Q: What surface does this minibinder cover on its target, a glutathione S-transferase from Perkinsus?

The target sequence is: MVLKVHYFDALNRGEPIRLALAISGIKFEDVRIKPDDWPVKKAANVYPMNQLPVLEFEDGTMATQSTAILRYVGSLKPSIGLYPADILQRLRVDEMLGIVTDIHAKIGATVLMTDEAQKAAARKDLAEKTLPFYFTRIEKIMGGHKFSAGDSLTIADLDLVGVIEWLAAGVLTGIPADIIDGFPKLVTLRKLVGEVPAVSYWREKREVMPQ

The 94-residue starting binder is: KKVTRKEYEENFKILDDVFERLTLYYIRGKPLDVPELIKELKEAVRNLGIELTPEAVELLSKGEYTEEDLDDTFGLIMQIFPEFSSPEFQKNIQ

Predicted starting complex, target first:
């Protein structure tokens, strides 16, 4: 069975799914949609909600919603346990996935702004208030743990690091690429995830993939 | 020389188990029997008729494995996985 992950040629909400598959040792096709191709696909209603990411199964059926896909993928190899079976552990994973979704929503609200002065003010508020609030509270939730939802690596960490890497890419005007540097537990988490061999291998392979 | 579907499935299961044990070693600190893991990897590669580069042969022939050697072994396994699922390889299964 070969799963297909459809997303933009970008990290953001697609990369946590790709990393979960890579860490679980599940082969998949990485289908990257170029910006010029997206309006054509939307007009043709190729995807269930005209949104990405999408997980496509071998029989061509499709699932949508990044965190639903992430939970599914994280469950495929129970022995690796990226989405744990224990109900209390799942609560902590689901809680963190929800927090990351809220962060995406705050950032996403500024992406569609067309008034540059309004957008700049919103981005300044994100950088100075909103994002530091979330990161401070996330570090309190982590407490003495190295991971965002407990003592073991889970899909919550992959989702959170996905936001961290998006911010670090420096593509959001008005938000410093180094915004995470003031949050030592998140810096350490980013490093821990990047040092997982399946992650480092995937990231290297990703850079040499044909366009 | 064809690999039967049964041989493919049996040896792919071995490779998947080797990958899983390496992954659990890295993400959860689960103890790893390196000599047994390397033995199983070499056997599965041989049974599948996969030709290794001279560098890969040298890597799998070591008597002791550093953390860097285990990282390289993981990289090799990741490369082998794509070659198993190539459309050409799948057509050769009886």
């Amino acid at each position: 069975m070969v799963l297909k992950v459809h997303y933009f040629d970008a990290l953001n909400r697609g990369e946590p799914i790709r990393l979960a598959l890579a860490i679980s040792g599940i082969k998949f096709e990485d289908v990257r949609i170029k910006p010029d191709d997206w309006p054509v696909k939307k007009a043709a209603n190729v995807y269930p909600m005209n949104q990405l990411p999408v997980l496509e199964f071998e029989d061509g059926t499709m699932a949508t919603q990044s965190t639903a896909i992430l939970r599914y993928v994280g469950s495929l190899k129970p022995s690796i346990g990226l989405y744990p079976a224990d109900i209390l552990q799942r609560l902590r994973v689901d809680e963190m996935l929800g927090i990351v979704t809220d962060i995406h929503a705050k950032i996403g609200a500024t992406v569609l702004m067309t008034d540059e002065a309004q957008k700049a003010a919103a981005r300044k508020d994100l950088a100075e208030k909103t994002l530091p609030f979330y990161f401070t509270r996330i570090e309190k939730i982590m407490g003495g743990h190295k991971f965002s939802a407990g003592d073991s690596l889970t899909i919550a960490d992959l989702d959170l690091v996905g936001v961290i890497e998006w911010l670090a890419a420096g593509v959001l005007t008005g938000i410093p690429a180094d915004i995470i540097d003031g949050f030592p537990k998140l810096v350490t988490l980013r490093k821990l995830v990047g040092e997982v061999p399946a992650v480092s291998y995937w990231r290297e392979k990703r850079e040499v993939m044909p366009q | 020389k064809k690999v039967t579907r049964k041989e493919y499935e049996e040896n792919f299961k071995i490779l998947d188990d080797v990958f899983e044990r390496l992954t659990l070693y890295y993400i959860r600190g689960k103890p790893l029997d390196v000599p047994e893991l390397i033995k199983e990897l070499k056997e599965a590669v041989r049974n599948l008729g996969i030709e290794l580069t001279p560098e890969a042969v040298e890597l799998l022939s070591k008597g002791e494995y550093t953390e860097e050697d285990l990282d390289d072994t993981f990289g090799l396994i990741m490369q082998i996985f794509p070659e198993f699922s190539s459309p050409e390889f799948q057509k050769n299964i009886q």

A: It covers a patch of helices and loops. Binder helix 1 lies across target Ile23 to Gly25, the target loop from Ser79 to Gly81, and target Leu153. Binder helix 4 rests on the target helix carrying Pro197, Ala198 and Tyr201. However plausible, these structures and all the binding effects are computed, not measured.

Q: What happens when the binder takes Asp16Glu and Gln79Ile together?

A: Predicted binding is essentially unchanged. In helix 1, Asp16 forms a salt bridge with target Lys77, whereas the longer glutamate finds no lasting partner. In helix 4, Gln79 rests against target Tyr201, which isoleucine only grazes. Neither original contact appears essential, and the starting design remains the parent, the best so far on which each variant is built.

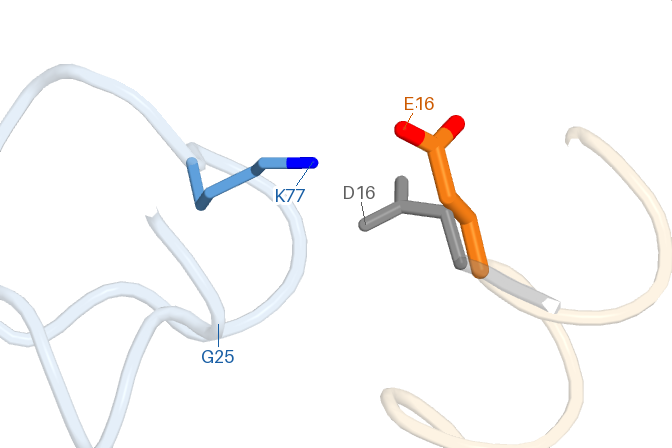
Asp16Glu is shown near target Gly25 and Lys77, with the old side chain gray, the new one orange and target residues blue. Dashes in these pictures mark polar contacts in a single prediction; some don't hold up in repeat predictions, and the text doesn't count them.

Q: What about Ser85Gln, in helix 4?

A: This variant comes out level with the parent. Serine hydrogen-bonds to target Lys27 and lies against it; glutamine keeps the contact without the bond. That hydrogen bond probably adds little, and the swap is not kept.

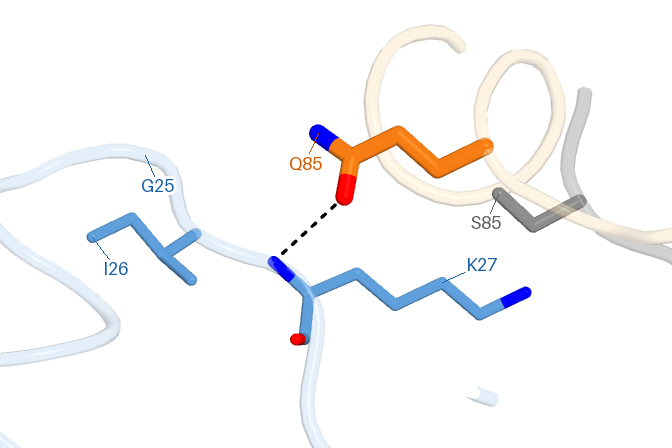
Ser85Gln is shown with target Gly25, Ile26 and Lys27.

Q: And Phe74Ile, in the same helix?

A: The modelled interaction is about as strong as before. Phenylalanine covers target Pro197 and Ala198, while isoleucine reaches only Pro197. Binder Met78 picks up the Ala198 contact, and binder Ser85 stops leaning on target Lys27. An aromatic ring seems optional here, but the parent stays.

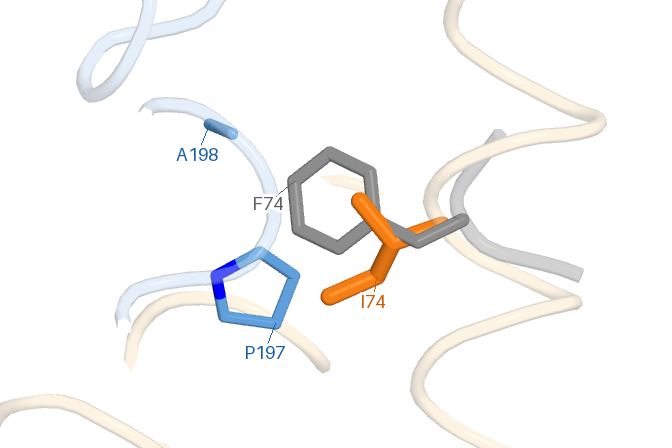
Phe74Ile is shown beside target Pro197 and Ala198.

Q: How does Tyr26Phe, in helix 1, fare together with Phe74Val?

A: The pair comes out ahead in the prediction and becomes the parent. Position 26 loses its hydroxyl but still sits against target Pro197, and valine keeps that proline while giving up target Ala198. Binder Ile27 gains a backbone-to-backbone hydrogen bond with target Leu153, and binder Met78 reaches Pro197. Meanwhile, binder Arg28 loses its bond to target Gly81, and binder Ser85 its packing against target Lys27. The helices may settle better around the proline, though neither swap can take the credit alone.

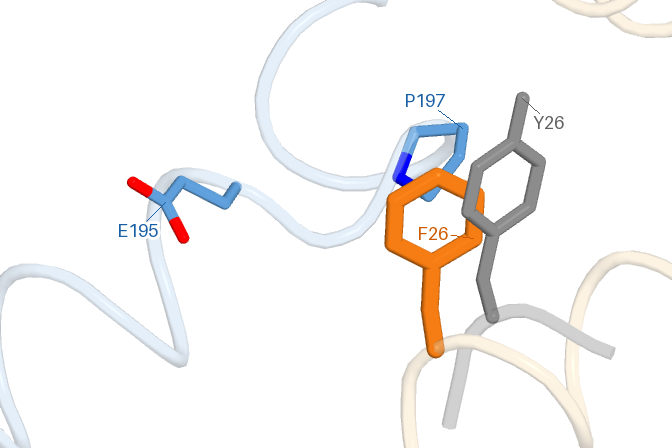
Tyr26Phe is shown with target Glu195 and Pro197.

Q: What does Arg28Phe, in helix 1, do to this parent?

A: Predicted binding is sharply reduced. Arginine donates a hydrogen bond to the backbone of target Ile80, which a phenyl ring cannot do. Losing it may matter, but the variant cannot be placed reliably on the target, so its contacts are unknown. Arginine stays.

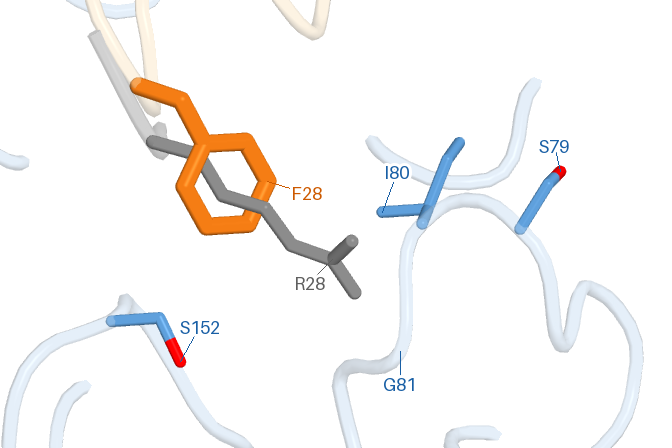
Arg28Phe is shown with target Ser79, Ile80, Gly81 and Ser152.

Q: What comes of Phe12Glu, earlier in helix 1?

A: The variant is predicted to bind more tightly, and Glu12 is carried forward. Neither side chain holds a steady contact with the target in this comparison, so the contacts do not explain the gain. One possibility is that a charged group suits this position better than a greasy ring.

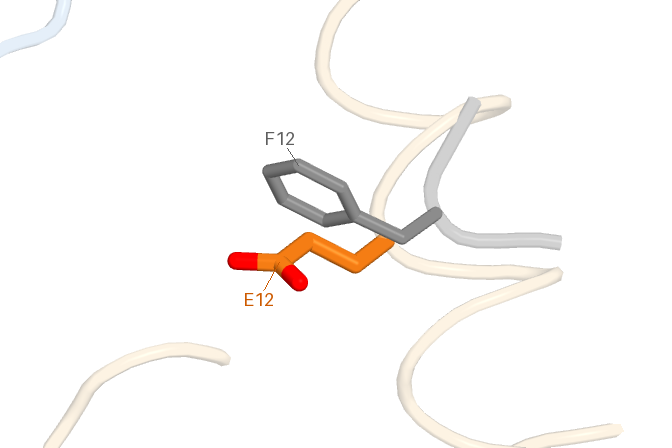
Phe12Glu is shown with no target residue close enough to draw.

Q: And reversing a charge in helix 4, with Asp71Lys?

A: The modelled interaction gets much stronger, making this the new parent. Aspartate has no stable partner, whereas lysine lies against target Pro197, and the binder shifts its position. Binder Asp16 gains a salt bridge with target Lys27, binder Phe19 meets target Ser24, and binder Arg28 bonds to the backbone of target Gly81. In exchange, binder Leu22, Thr23 and Phe26 lose contact with target Pro197, Ile80 and Val196, respectively.

Lysine's long hydrocarbon stem plausibly suits the proline ring, and its charge may be more welcome near target Glu195. The gain could also reflect the whole rearrangement.

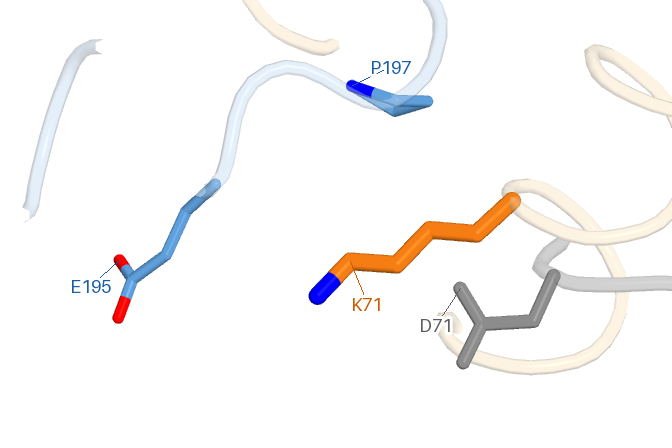
Asp71Lys is shown near target Glu195 and Pro197, with the old binder laid onto the new pose.

Q: What is the effect of Phe26Ser?

A: It falls behind in the prediction. Serine still touches target Pro197, but binder Phe19 loses target Ser24. A small polar side chain probably covers the proline less well than a broad aromatic face, so Phe26 is retained.

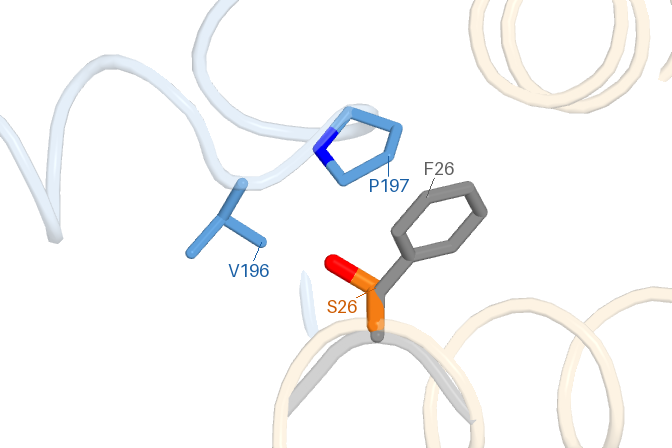
Phe26Ser is shown beside target Val196 and Pro197.

Q: How does Val74Met compare with the parent?

A: It is predicted to bind more weakly. In this parent, valine touches both target Pro197 and Ala198; methionine keeps only the proline. Binder Phe19 also loses target Ile23, although binder Thr23 gains target Ile80. Bulk alone is a poor explanation, since phenylalanine and isoleucine are comparable in the starting design. Compact valine may simply fit the present arrangement better, and it stays.

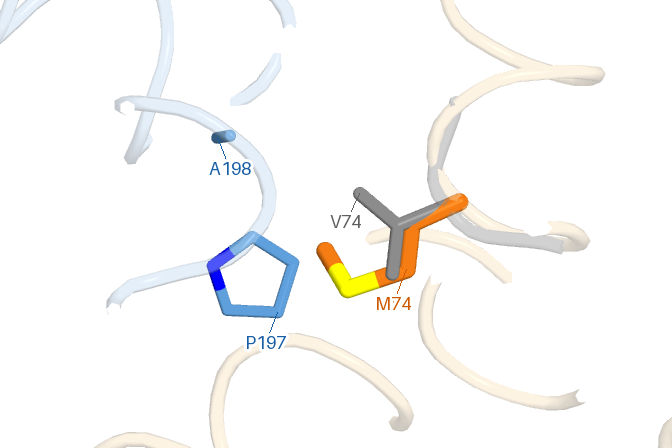
Val74Met is shown with target Pro197 and Ala198.

Q: What about Met78Phe, one turn along helix 4?

A: Predicted binding is reduced. Methionine nestles against target Ala198 and Tyr201. The ring keeps both and adds target Ala22, but binder Phe19 loses target Ser24. A rigid ring may disturb the neighbouring packing, so touching more residues need not mean fitting better.

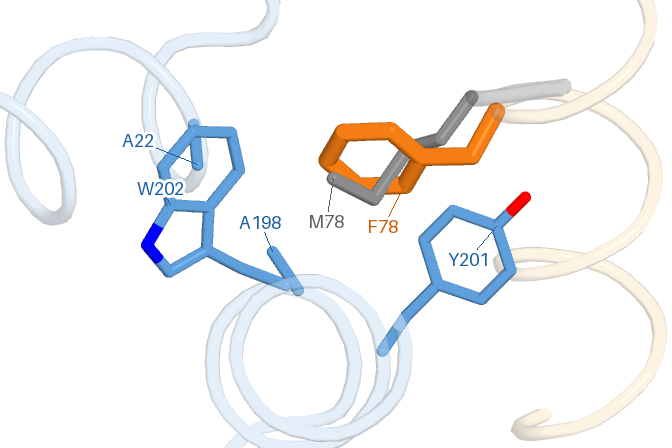
Met78Phe is shown among target Ala22, Ala198, Tyr201 and Trp202.

Q: And a smaller side chain there, with Met78Ala?

A: The modelled interaction weakens here too. Alanine retains target Tyr201 but not Ala198, and binder Phe19 loses target Ile23 and Ser24. Together, the two variants suggest that methionine's length and flexibility suit this space, and the parent keeps it.

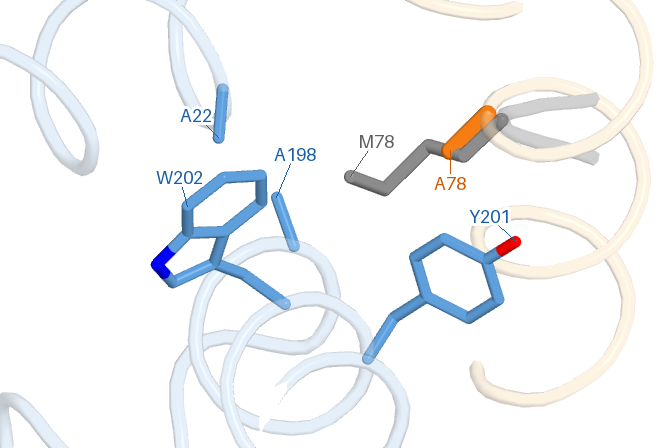
Met78Ala is shown among target Ala22, Ala198, Tyr201 and Trp202.

Q: What happens with Arg28Lys?

A: Predicted binding holds about steady. In this parent, arginine hydrogen-bonds to the backbone of target Ile80, Gly81 and Leu153; lysine bonds to that of target Ser79 and Ile80. Binder Leu24 gains target Ser79, while binder Phe19 and Ile27 lose target Ile23 and Leu153, respectively. Another long, positive donor apparently serves this loop comparably, though Arg28 remains in the parent.

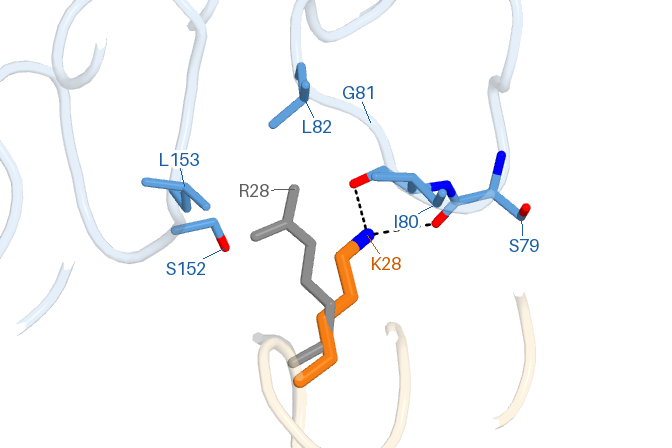
Arg28Lys is shown with target Ser79 to Leu82, Ser152 and Leu153.

Q: How does Arg28Phe fare on the current parent?

A: It comes out behind in the prediction. The ring leans on target Ile80 but makes none of arginine's hydrogen bonds. New contacts from binder Glu12 to target Lys27 and from binder Thr23 to target Ile80 do not appear to compensate.

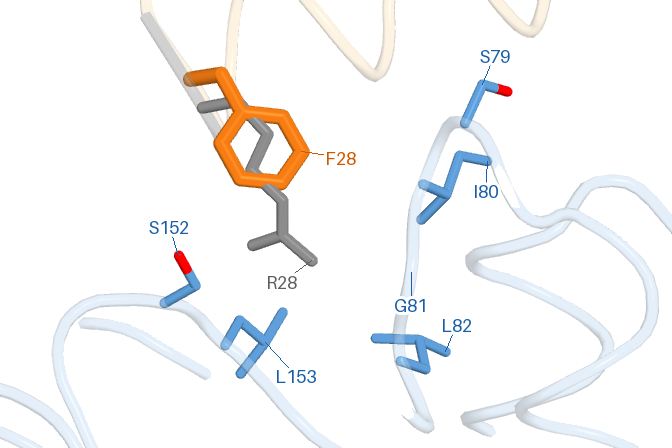
Arg28Phe is shown with target Ser79 to Leu82, Ser152 and Leu153.

Q: And Arg28Ile?

A: Weaker binding is predicted, so arginine stays. Isoleucine finds no lasting hold on the target. Binder Phe19 and Ile27 lose target Ile23 and Leu153, while binder Thr23 gains target Ile80. The lysine variant tolerates those same two losses, which points to the missing hydrogen bonds or positive charge as the likelier cause.

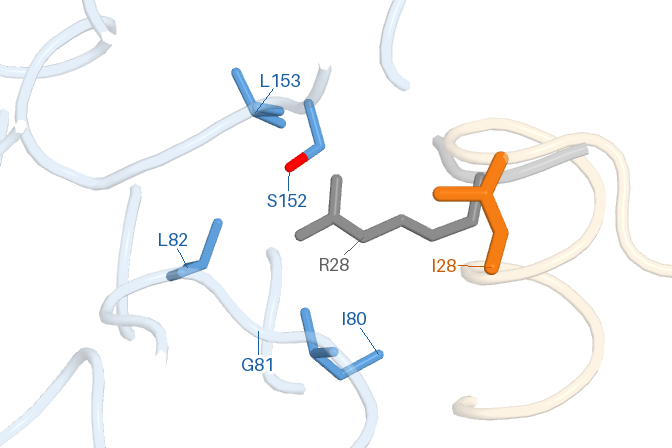
Arg28Ile is shown with target Ile80 to Leu82, Ser152 and Leu153.

Q: What does Leu24Glu do, a turn earlier in helix 1?

A: It reduces predicted binding and is not kept. Leucine makes a hydrophobic contact with target Ile80, whereas glutamate lies against target Ser79. Binder Thr23 picks up Ile80, but probably cannot replace leucine's nonpolar cover.

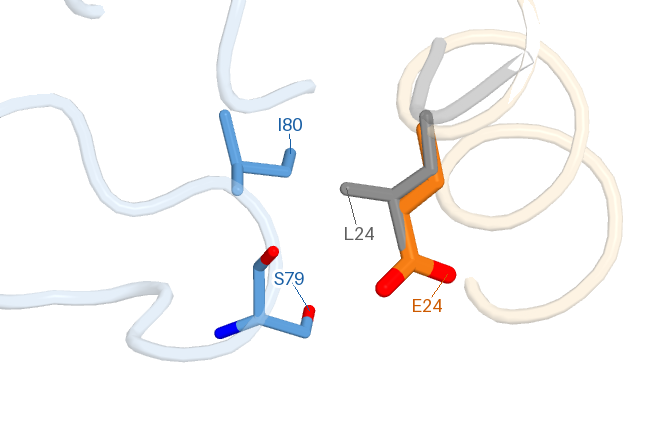
Leu24Glu is shown beside target Ser79 and Ile80.

Q: What about Phe19Asn, also in helix 1?

A: The modelled interaction gets weaker. Phenylalanine spreads over target Ile23, Ser24 and Gly25, while asparagine only brushes Gly25. Binder Asp16 loses its salt bridge with target Lys27, and binder Thr23 gains target Ile80. Glycine leaves the backbone exposed, and a flat ring probably covers it better than a short amide.

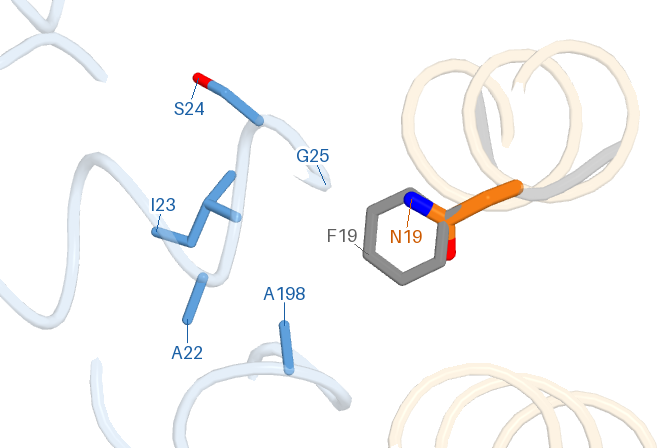
Phe19Asn is shown with target Ala22 to Gly25 and Ala198.

Q: How does Phe19Tyr compare?

A: It is roughly even with the parent in the prediction. Tyrosine stays on target Gly25 and trades the contacts with target Ile23 and Ser24 for a hydrogen bond to the backbone of target Ala22. The exchange seems balanced, and Phe19 stays.

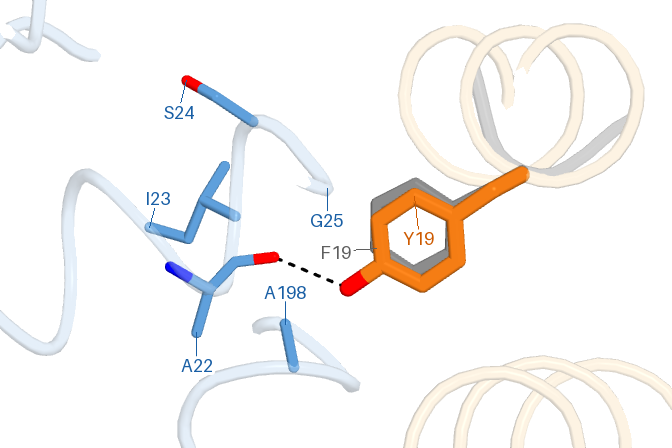
Phe19Tyr is shown with target Ala22 to Gly25 and Ala198.

Q: And Phe19His?

A: This variant is predicted to bind far more weakly. Histidine only skims target Ala22 to Gly25, and the binder shifts. Its Asp16 loses the salt bridge with target Lys27, and its Lys71 and Val74 leave target Pro197. Binder Phe26 gains target Glu195 and Val196, and binder Pro82 reaches target Tyr201. The smaller, more polar ring seems unable to anchor helix 1 as phenylalanine or tyrosine does.

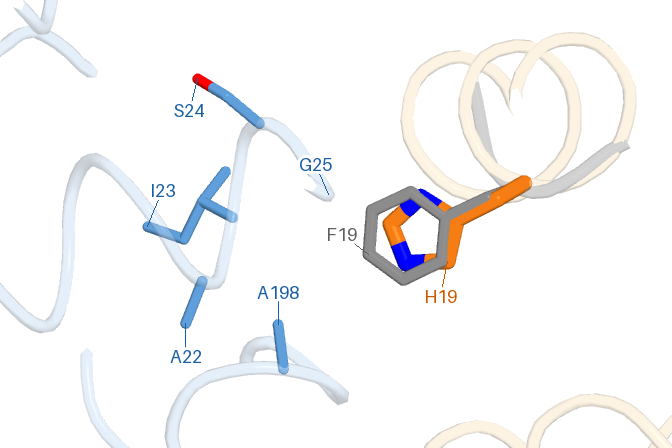
Phe19His is shown with target Ala22 to Gly25 and Ala198.

Q: Which design is best overall?

A: The parent carrying Phe12Glu, Tyr26Phe, Asp71Lys and Phe74Val. It is predicted to bind much more tightly than the start, with a confidently modelled interface.

Its sequence is: KKVTRKEYEENEKILDDVFERLTLYFIRGKPLDVPELIKELKEAVRNLGIELTPEAVELLSKGEYTEEDLKDTVGLIMQIFPEFSSPEFQKNIQ

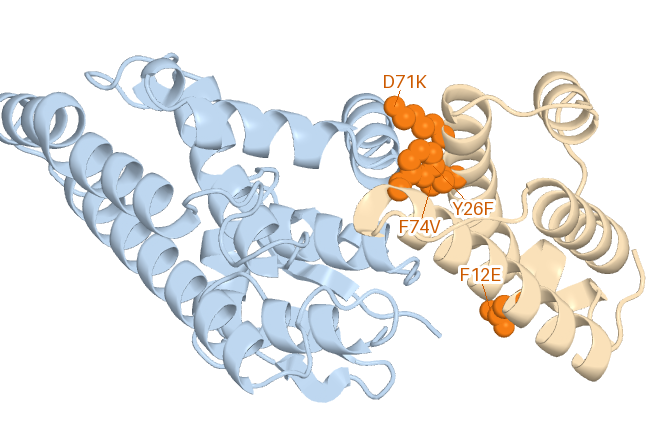
The whole final complex is shown with the target pale blue, the binder pale orange and the side chains that differ from the start as orange spheres.

Q: What does this target want from a binder?

A: In helix 1, the predictions favor phenylalanine or tyrosine at 19 over target Gly25, a nonpolar residue such as leucine at 24 against target Ile80, and an aromatic ring at 26 on target Pro197. Position 28 does best with arginine or lysine, donating hydrogen bonds to the target's loop backbone. In the final model, binder Ile27 also covers target Leu153 and Val196, while binder Glu12 and Asp16 both form salt bridges with target Lys27, although the Glu12 contact is not consistent across models.

In helix 4, they favor lysine over aspartate at 71 and valine over methionine at 74, both against target Pro197, with flexible methionine at 78 on target Ala198 and Tyr201. Binder Phe81 and Phe84 add packing around target Lys27, though no variant tests them.

The predictions argue against asparagine or histidine at 19, glutamate at 24, serine at 26, hydrophobic side chains at 28, and either a rigid ring or a very short side chain at 78.